The target was a DUF600 domain-containing protein from an unclassified Massilia.

Target sequence: MNQTMSEEFYQKIGSEALSWVEDYGGKMLVYAELDDGFIAASMVYESKTPGEATFKFCPSELQDVITSFWENWNKTAGNKTWKVLIYLINSDDFSIDLIYPDQIDPNETATDRRTRIFKSHFPSSRIDYSDPELDDDN

Starting nanobody, numbered sequentially along the chain: QVQLQESGGGLVQPGGSLRLSCAASGTTLFLGRVGWYRQAPGKERELVASISFTGRTEYAESVEGRFTISRDNVKNTLYLQMNSLKPEDTAMYYCRDDRRKSWGQGTQVTVSS

Folding the sequences together gives this model.
Amino acid sequence: MNQTMSEEFYQKIGSEALSWVEDYGGKMLVYAELDDGFIAASMVYESKTPGEATFKFCPSELQDVITSFWENWNKTAGNKTWKVLIYLINSDDFSIDLIYPDQIDPNETATDRRTRIFKSHFPSSRIDYSDPELDDDN
Amino acid sequence: QVQLQESGGGLVQPGGSLRLSCAASGTTLFLGRVGWYRQAPGKERELVASISFTGRTEYAESVEGRFTISRDNVKNTLYLQMNSLKPEDTAMYYCRDDRRKSWGQGTQVTVSS
């Protein structure tokens, strides 16, 4: 994947993630873990109320964009397959970290890694892990 | 190589409308702040409108309510809808990509009866 194609995916991930949040306070982190036929993606974003942040699972639309990025990355000669995407939006800027399998502690579960990364980036925020939407039978 | 190409300028009567476009190649236009600037003869180039990575817009006071900046991420194109045009809007209009520090060539807008 050349630099221009990667930048197109960076833009798509950012705009898709921003479209799914409400009461957005200017900071968001998307965490995604991928393998063949598998994606687990979550996000934390700050509300406009200082010190408050919300966890949610990424909608399928955002997961599809991230999966497309991963698949196109893997088709590019010379690219090493990454396993974890960390996409941070802070104010009006973004950053991306790609974590490769040899950088992953095999004794750390995916859930513990995700939680550690969210807490490290939101150290002054109370992260609400409850589902703001009711997952009831209706 | 980054290239920005404006189009859509022209001659229009007061009260008329124009839509400017800025197509970009060699860059993904919306990873940073992008905007429209204008320069009238004998004046300094001034910001007209801009849009940030997260979609926040800014407008010069003289155009607010009359002009609308927008973007199409798929087409990699920036737009400026200009309504209720006045003679004082006469200028060369430029597209700028702040991240790449790049300018387009400009498109002339002339508002006269």

All structures and binding changes described here were predicted by a computational model, not measured.

## S52N and F53L

The starting nanobody served as the first template. In its CDR2, S52 hydrogen-bonded to target D92, and F53 rested against target I89 and F94. With S52N and F53L, predicted affinity fell sharply. The mutant could not be placed reliably, so its contacts were unknown; leucine may have been too small to replace the ring.

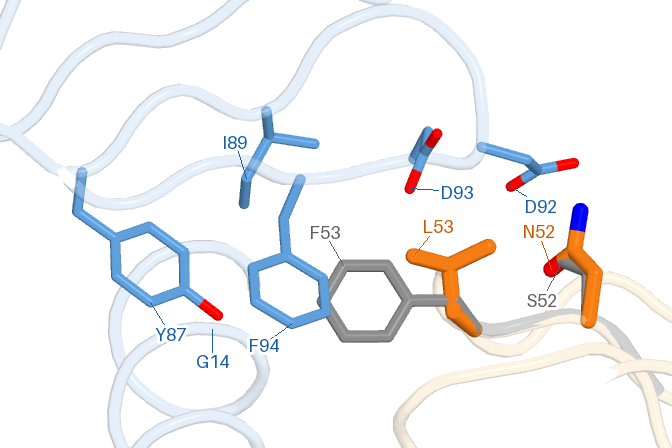
S52N and F53L overlaid on the template's pose near target I89, D92 and F94, with old side chains gray, new ones orange and target residues blue. In every panel, a dashed line is a polar contact in that particular model; only those that persist from model to model count as bonds in the text.

## F53S and T54I

F53S removed the same ring, while T54I replaced a threonine that touched target L18 and hydrogen-bonded to D92. This mutant was predicted to bind far more weakly. Its position was uncertain, but losing both a hydrophobic ring and a hydrogen-bonding hydroxyl was a plausible cause.

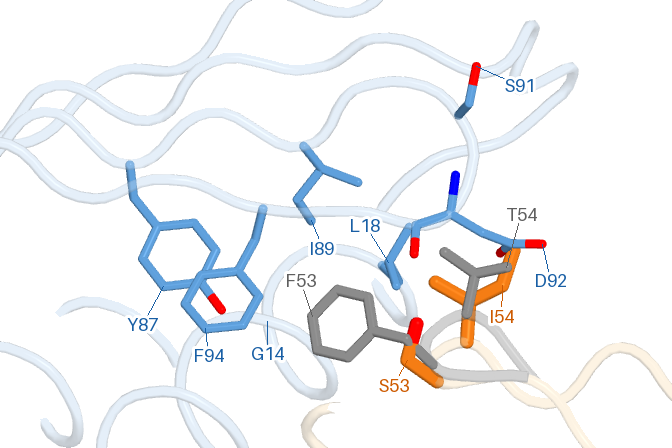
F53S and T54I overlaid on the template's pose near target L18, I89, D92 and F94.

## L31A and F53Q

L31 in CDR1 nestled among target E7, Y10, Q11 and F94, the last of which binder F53 also touched. Combining L31A with F53Q was computed to be strongly unfavorable. No dependable complex emerged, possibly because both mutations withdrew nonpolar surface from around target F94.

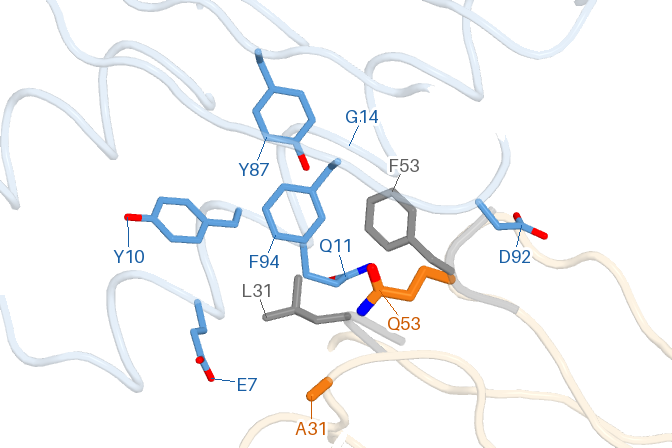
L31A and F53Q overlaid on the template's pose near target Y10, Q11 and F94.

## L31Y and F53E

The same two neighbors of target F94 were changed by L31Y and F53E. Predicted affinity fell, though less steeply than in the earlier mutants. The new contacts were unresolved, but glutamate probably suited neither the hydrophobic patch nor the target's nearby acidic D92.

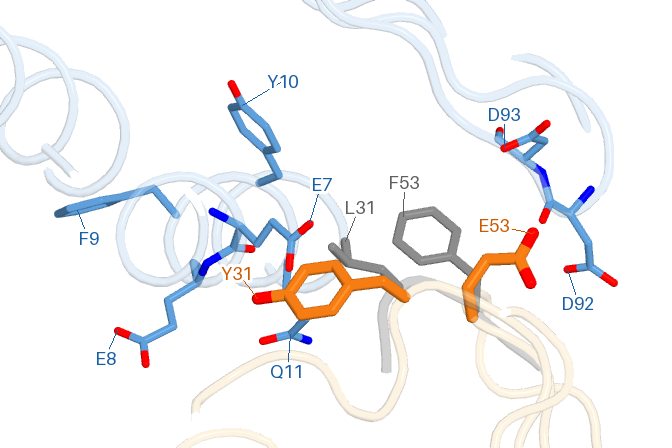
L31Y and F53E overlaid on the template's pose near target Y10, Q11 and D92.

## F30Q and R99K

F30Q altered a CDR1 residue that only grazed target Q11, and R99K a CDR3 residue salt-bridged to target E7. The result was a large drop in predicted affinity. The mutant had no reliable placement, and the old contacts explained little, since lysine kept the charge and F30 was peripheral.

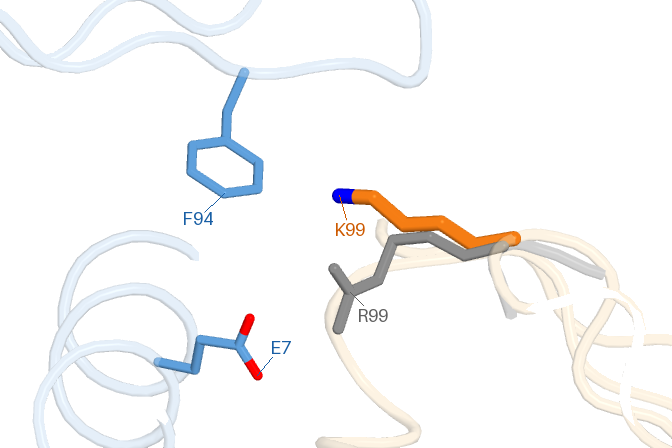
R99K overlaid on the template's pose near target E7 and F94.

## T28S and L31M

In CDR1, T28 lay against target E7 and Q11, which L31 touched along with Y10 and F94. The conservative pair T28S and L31M was predicted to bind much more weakly. Its geometry was uncertain; the branched side chains may have fitted the target's helix better than small serine and flexible methionine.

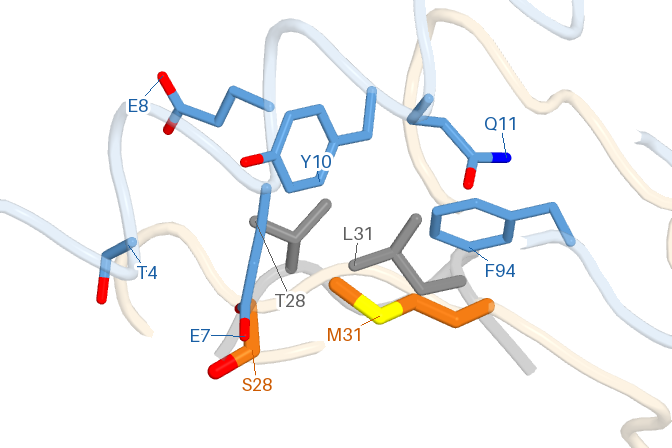
T28S and L31M with target E7, Y10, Q11 and F94.

## F30E and R100Y

F30E put an acid at the position skimming target Q11, and R100Y replaced a CDR3 arginine salt-bridged to target E7. Together they were computed to be highly unfavorable. No trustworthy contacts were obtained, though a more negative binder might have been repelled by this acidic site.

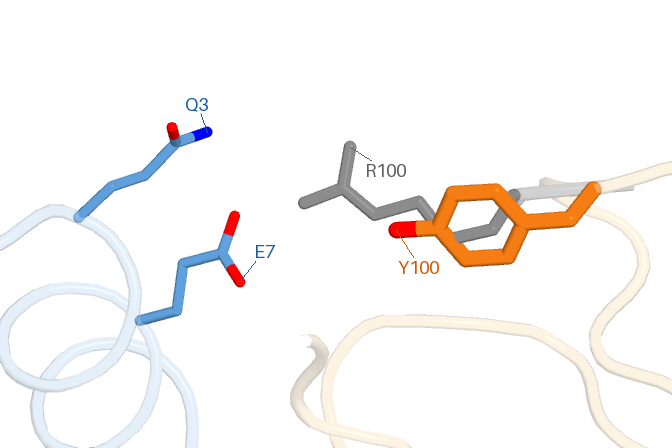
R100Y overlaid on the template's pose near target Q3 and E7.

## R99Y and R100H

Still on the starting template, R99Y and R100H replaced both arginines that formed salt bridges with target E7. Predicted affinity rose, and this mutant became the template. Y99 now leaned on target F94, while H100 hydrogen-bonded to E7. Adding aromatic contact while keeping a polar partner for E7 apparently outweighed the lost salt bridges, although neither mutation was tested alone.

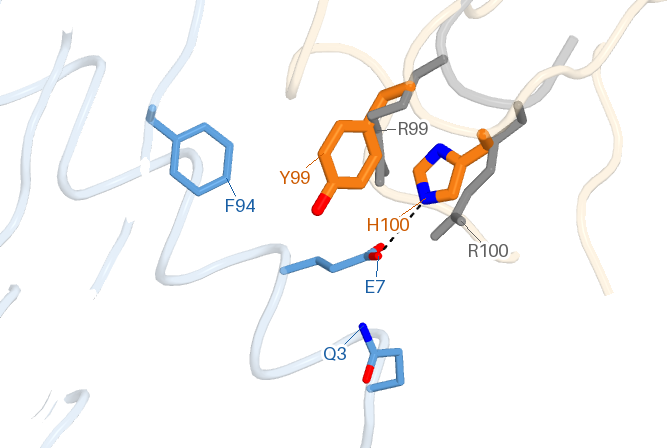
R99Y and R100H with target Q3, E7 and F94.

## T27A and S52Y

T27A shortened a CDR1 residue that brushed target E7, and S52Y enlarged the serine hydrogen-bonded to target D92. The mutant was predicted to bind more tightly and was adopted as the template. A27 lightly touched target T4 and E7, and Y52 lay against D92 without the hydrogen bond. Elsewhere, the backbone of binder T28 gained a hydrogen bond to target E7, and binder F53 reached target G14, suggesting that both loops had settled more snugly.

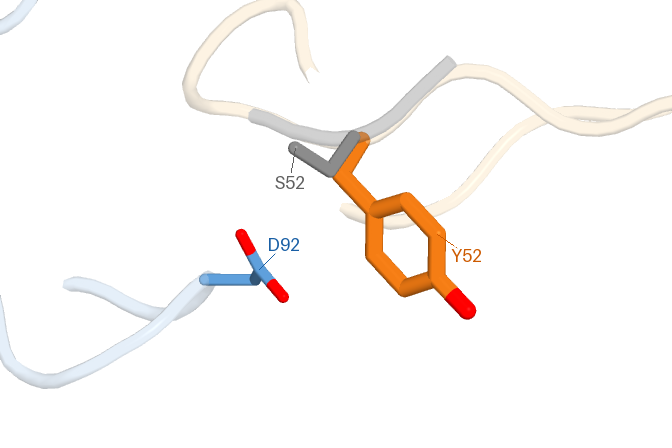
S52Y with target D92.

## A27L and L31Y

A27L and L31Y added bulk to CDR1, where A27 skimmed target T4 and E7, and L31 sat among E7, Y10, Q11 and F94. Predicted affinity fell steeply. The complex was poorly defined. Tyrosine may have overfilled the leucine's niche, consistent with the earlier L31Y mutant, though both carried a second mutation.

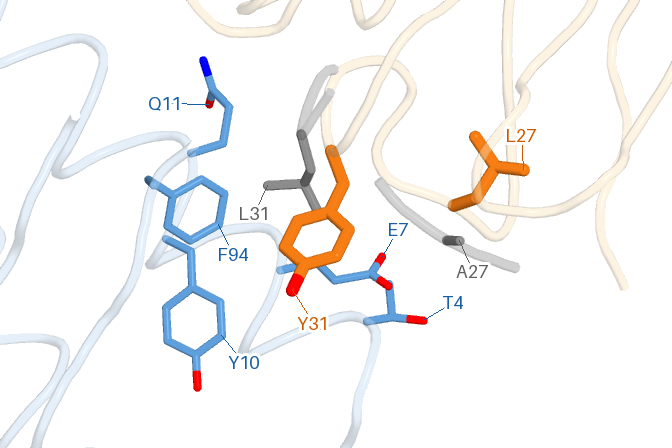
A27L and L31Y with target T4, E7, Y10, Q11 and F94.

## F30Y and Y99F

F30Y added a hydroxyl to the ring grazing target Q11, and Y99F removed one from the ring against target F94. The exchange was computed to be very unfavorable. Y30 made fuller contact with Q11, but F99 left F94 and only brushed target E7. Losing that aromatic pairing may have cost more than Y30 gained.

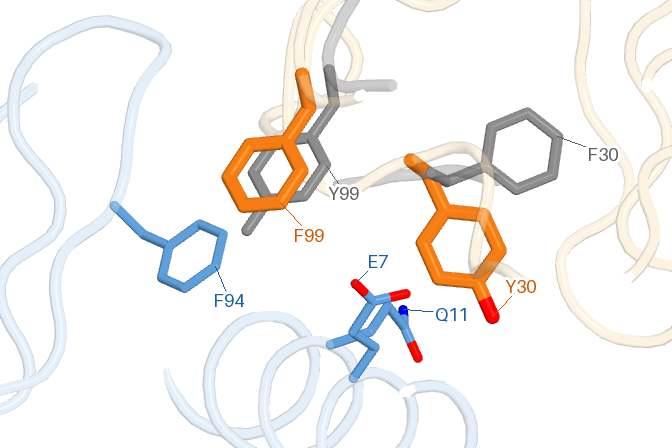
F30Y and Y99F with target E7, Q11 and F94.

## G26L and F53Y

G26 in CDR1 made marginal contact with target T4, while F53 covered target G14, I89 and F94. With G26L and F53Y, the nanobody was predicted to bind far more weakly. It could not be positioned with confidence. Burying a hydroxyl in the nonpolar patch or losing glycine's backbone freedom could each have contributed.

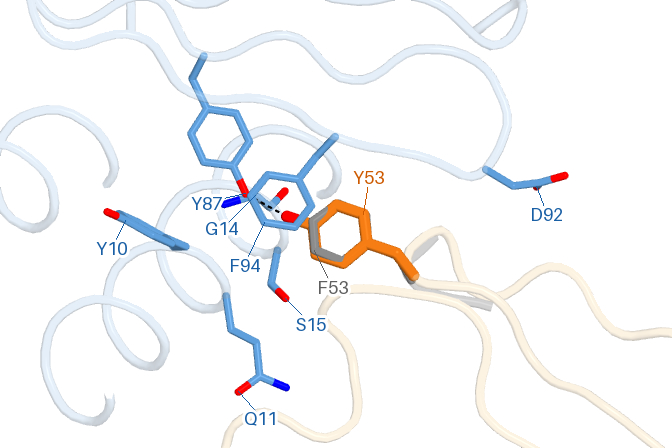
F53Y with target Y10, G14, Y87 and F94.

## F30L and T54R

F30L changed the residue at the fringe of target Q11, and T54R the threonine between target L18 and D92. A large fall in predicted affinity followed. Contacts could not be assigned; although its charge complemented D92, arginine may have been too long for the space threonine occupied.

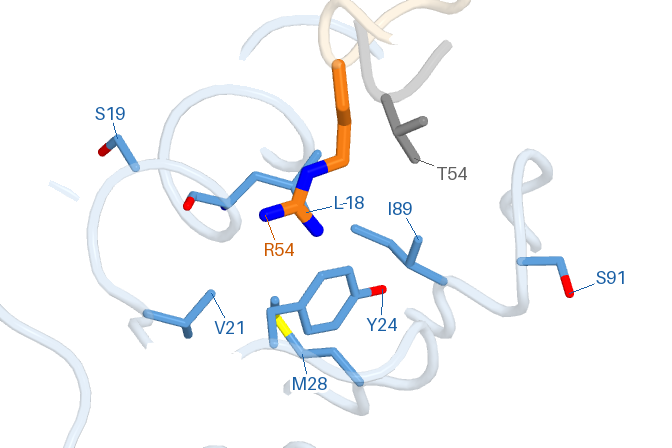
T54R overlaid on the template's pose near target L18, I89 and S91.

## F30I and R56K

F30I again replaced the ring near target Q11, while R56K changed a CDR2 arginine that was salt-bridged to target D92 in this template. The pair was computed to be strongly unfavorable. I30 still grazed Q11 and K56 kept the salt bridge, but binder L31 lost target Y10, and binder T54 lost both its L18 contact and its hydrogen bond to D92. The damage therefore seemed indirect, perhaps through shifted loops.

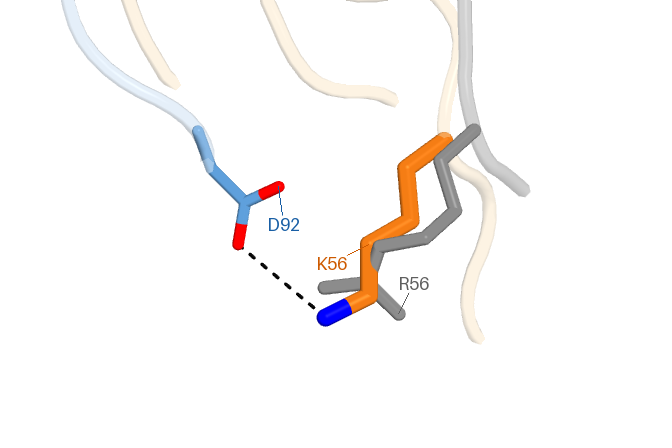
R56K with target D92.

## T28V and Y52F

T28V and Y52F each eliminated a hydroxyl. T28 had touched target E7 and Q11 and hydrogen-bonded to the backbone of E8, while Y52 had rested on target D92. Predicted affinity rose, making this the new template. V28 kept the E7 and Q11 contacts, including its backbone hydrogen bond to E7, and traded the bond to E8 for close packing. F52 stayed on D92, against which binder R56 now also pressed. Shape appeared to matter more here than either hydroxyl.

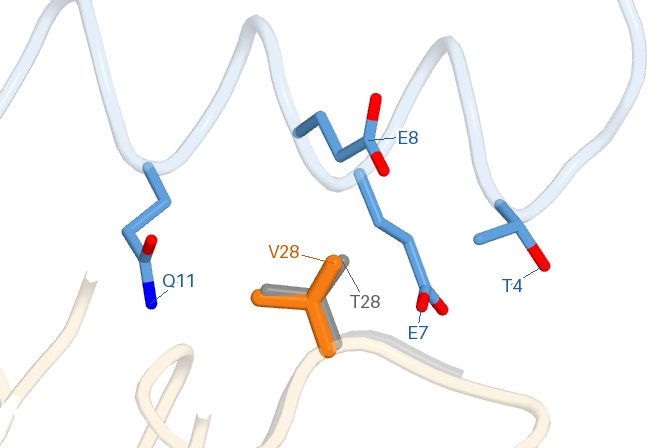
T28V with target T4, E7, E8 and Q11.

## F52A and H100R

F52A removed the ring lying on target D92, and H100R restored arginine where histidine hydrogen-bonded to target E7. This mutant was predicted to bind much more weakly. Its arrangement on the target was unclear, but both mutations undid parts of earlier gains, and alanine probably left D92 less well covered.

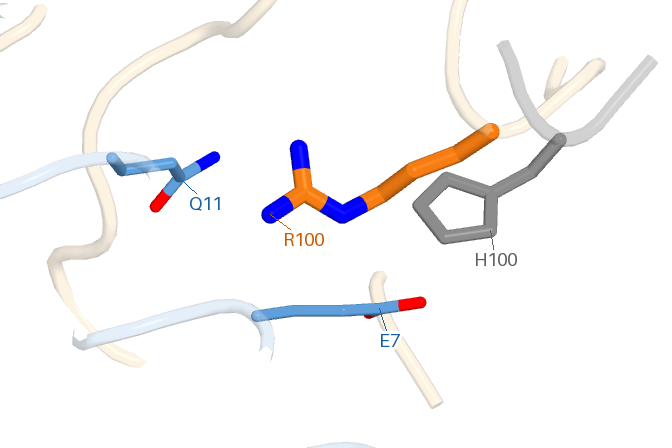
H100R with target E7 and Q11.

## A27T and V28N

A27T and V28N made CDR1 more polar where A27 brushed target T4 and E7, and V28 fitted against E7, E8 and Q11. Predicted affinity dropped sharply. T27 gained a hydrogen bond to E7, but N28 lost the E8 contact, and binder R56 no longer packed closely with target D92. The new bond apparently did not repay the looser fit.

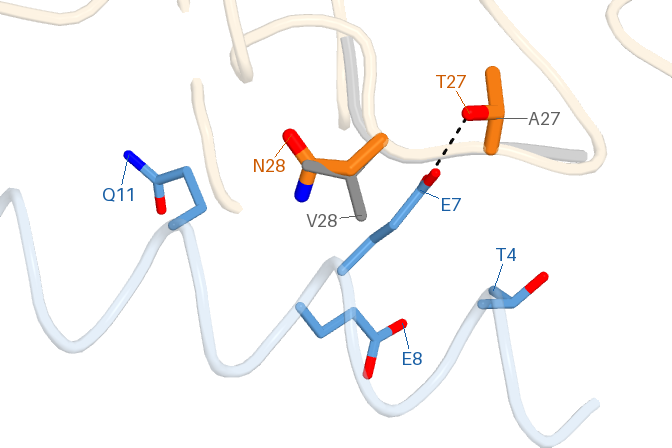
A27T and V28N with target T4, E7, E8 and Q11.

## F52S and Y99W

F52S returned the residue against target D92 to serine, while Y99W enlarged the ring against target F94. The combination was computed to be highly unfavorable. With no reliable structure, lost coverage of D92 and crowding by tryptophan were only possible explanations.

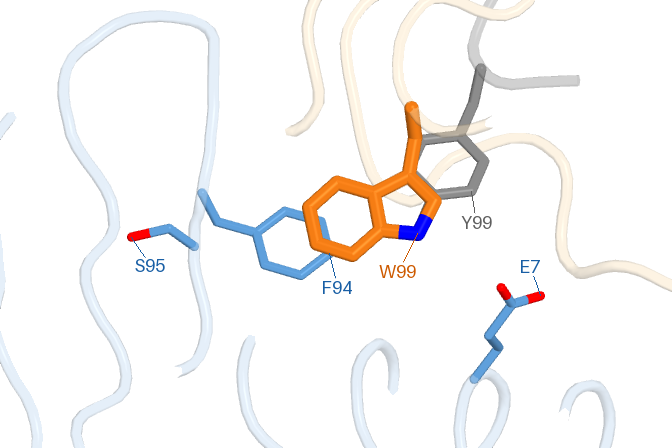
Y99W with target E7, F94 and S95.

## The resulting design

The best design was the template established by T28V and Y52F. Relative to the start, it carried T27A, T28V, S52F, R99Y and R100H, and it was predicted to bind far more tightly, with an interface modelled at moderate confidence.

Final sequence: QVQLQESGGGLVQPGGSLRLSCAASGAVLFLGRVGWYRQAPGKERELVASIFFTGRTEYAESVEGRFTISRDNVKNTLYLQMNSLKPEDTAMYYCRDDYHKSWGQGTQVTVSS

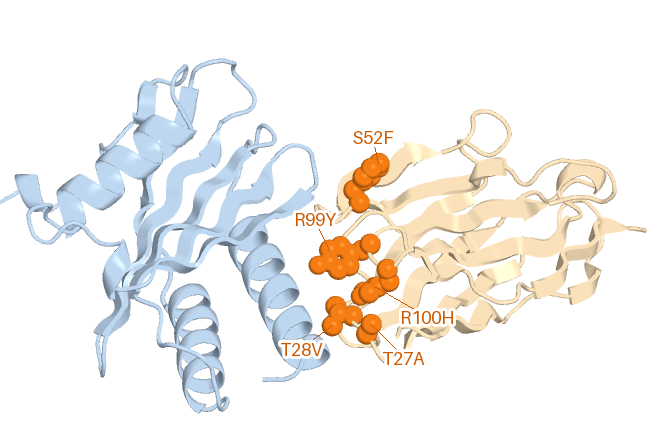
The whole final complex, with the target pale blue, the binder pale orange and side chains that differ from the start as orange spheres.

The predictions favored surrounding target F94 with closely fitted hydrophobic and aromatic side chains: binder L31, F53 and Y99. Along the target's helix, they favored compact, branched V28 against E7, E8 and Q11, with H100 hydrogen-bonding to E7 and framework N73 touching Q11. Target D92 was best served by a ring at binder position 52, a hydrogen bond from T54 and a salt bridge from R56.

They disfavored resizing binder L31 or F53, adding polarity at 53, putting serine or asparagine at 28, and shrinking 52. Every replacement of binder F30 also accompanied a large predicted loss, despite its slight contact. Because mutations always came in pairs, these preferences for single positions remained inferences.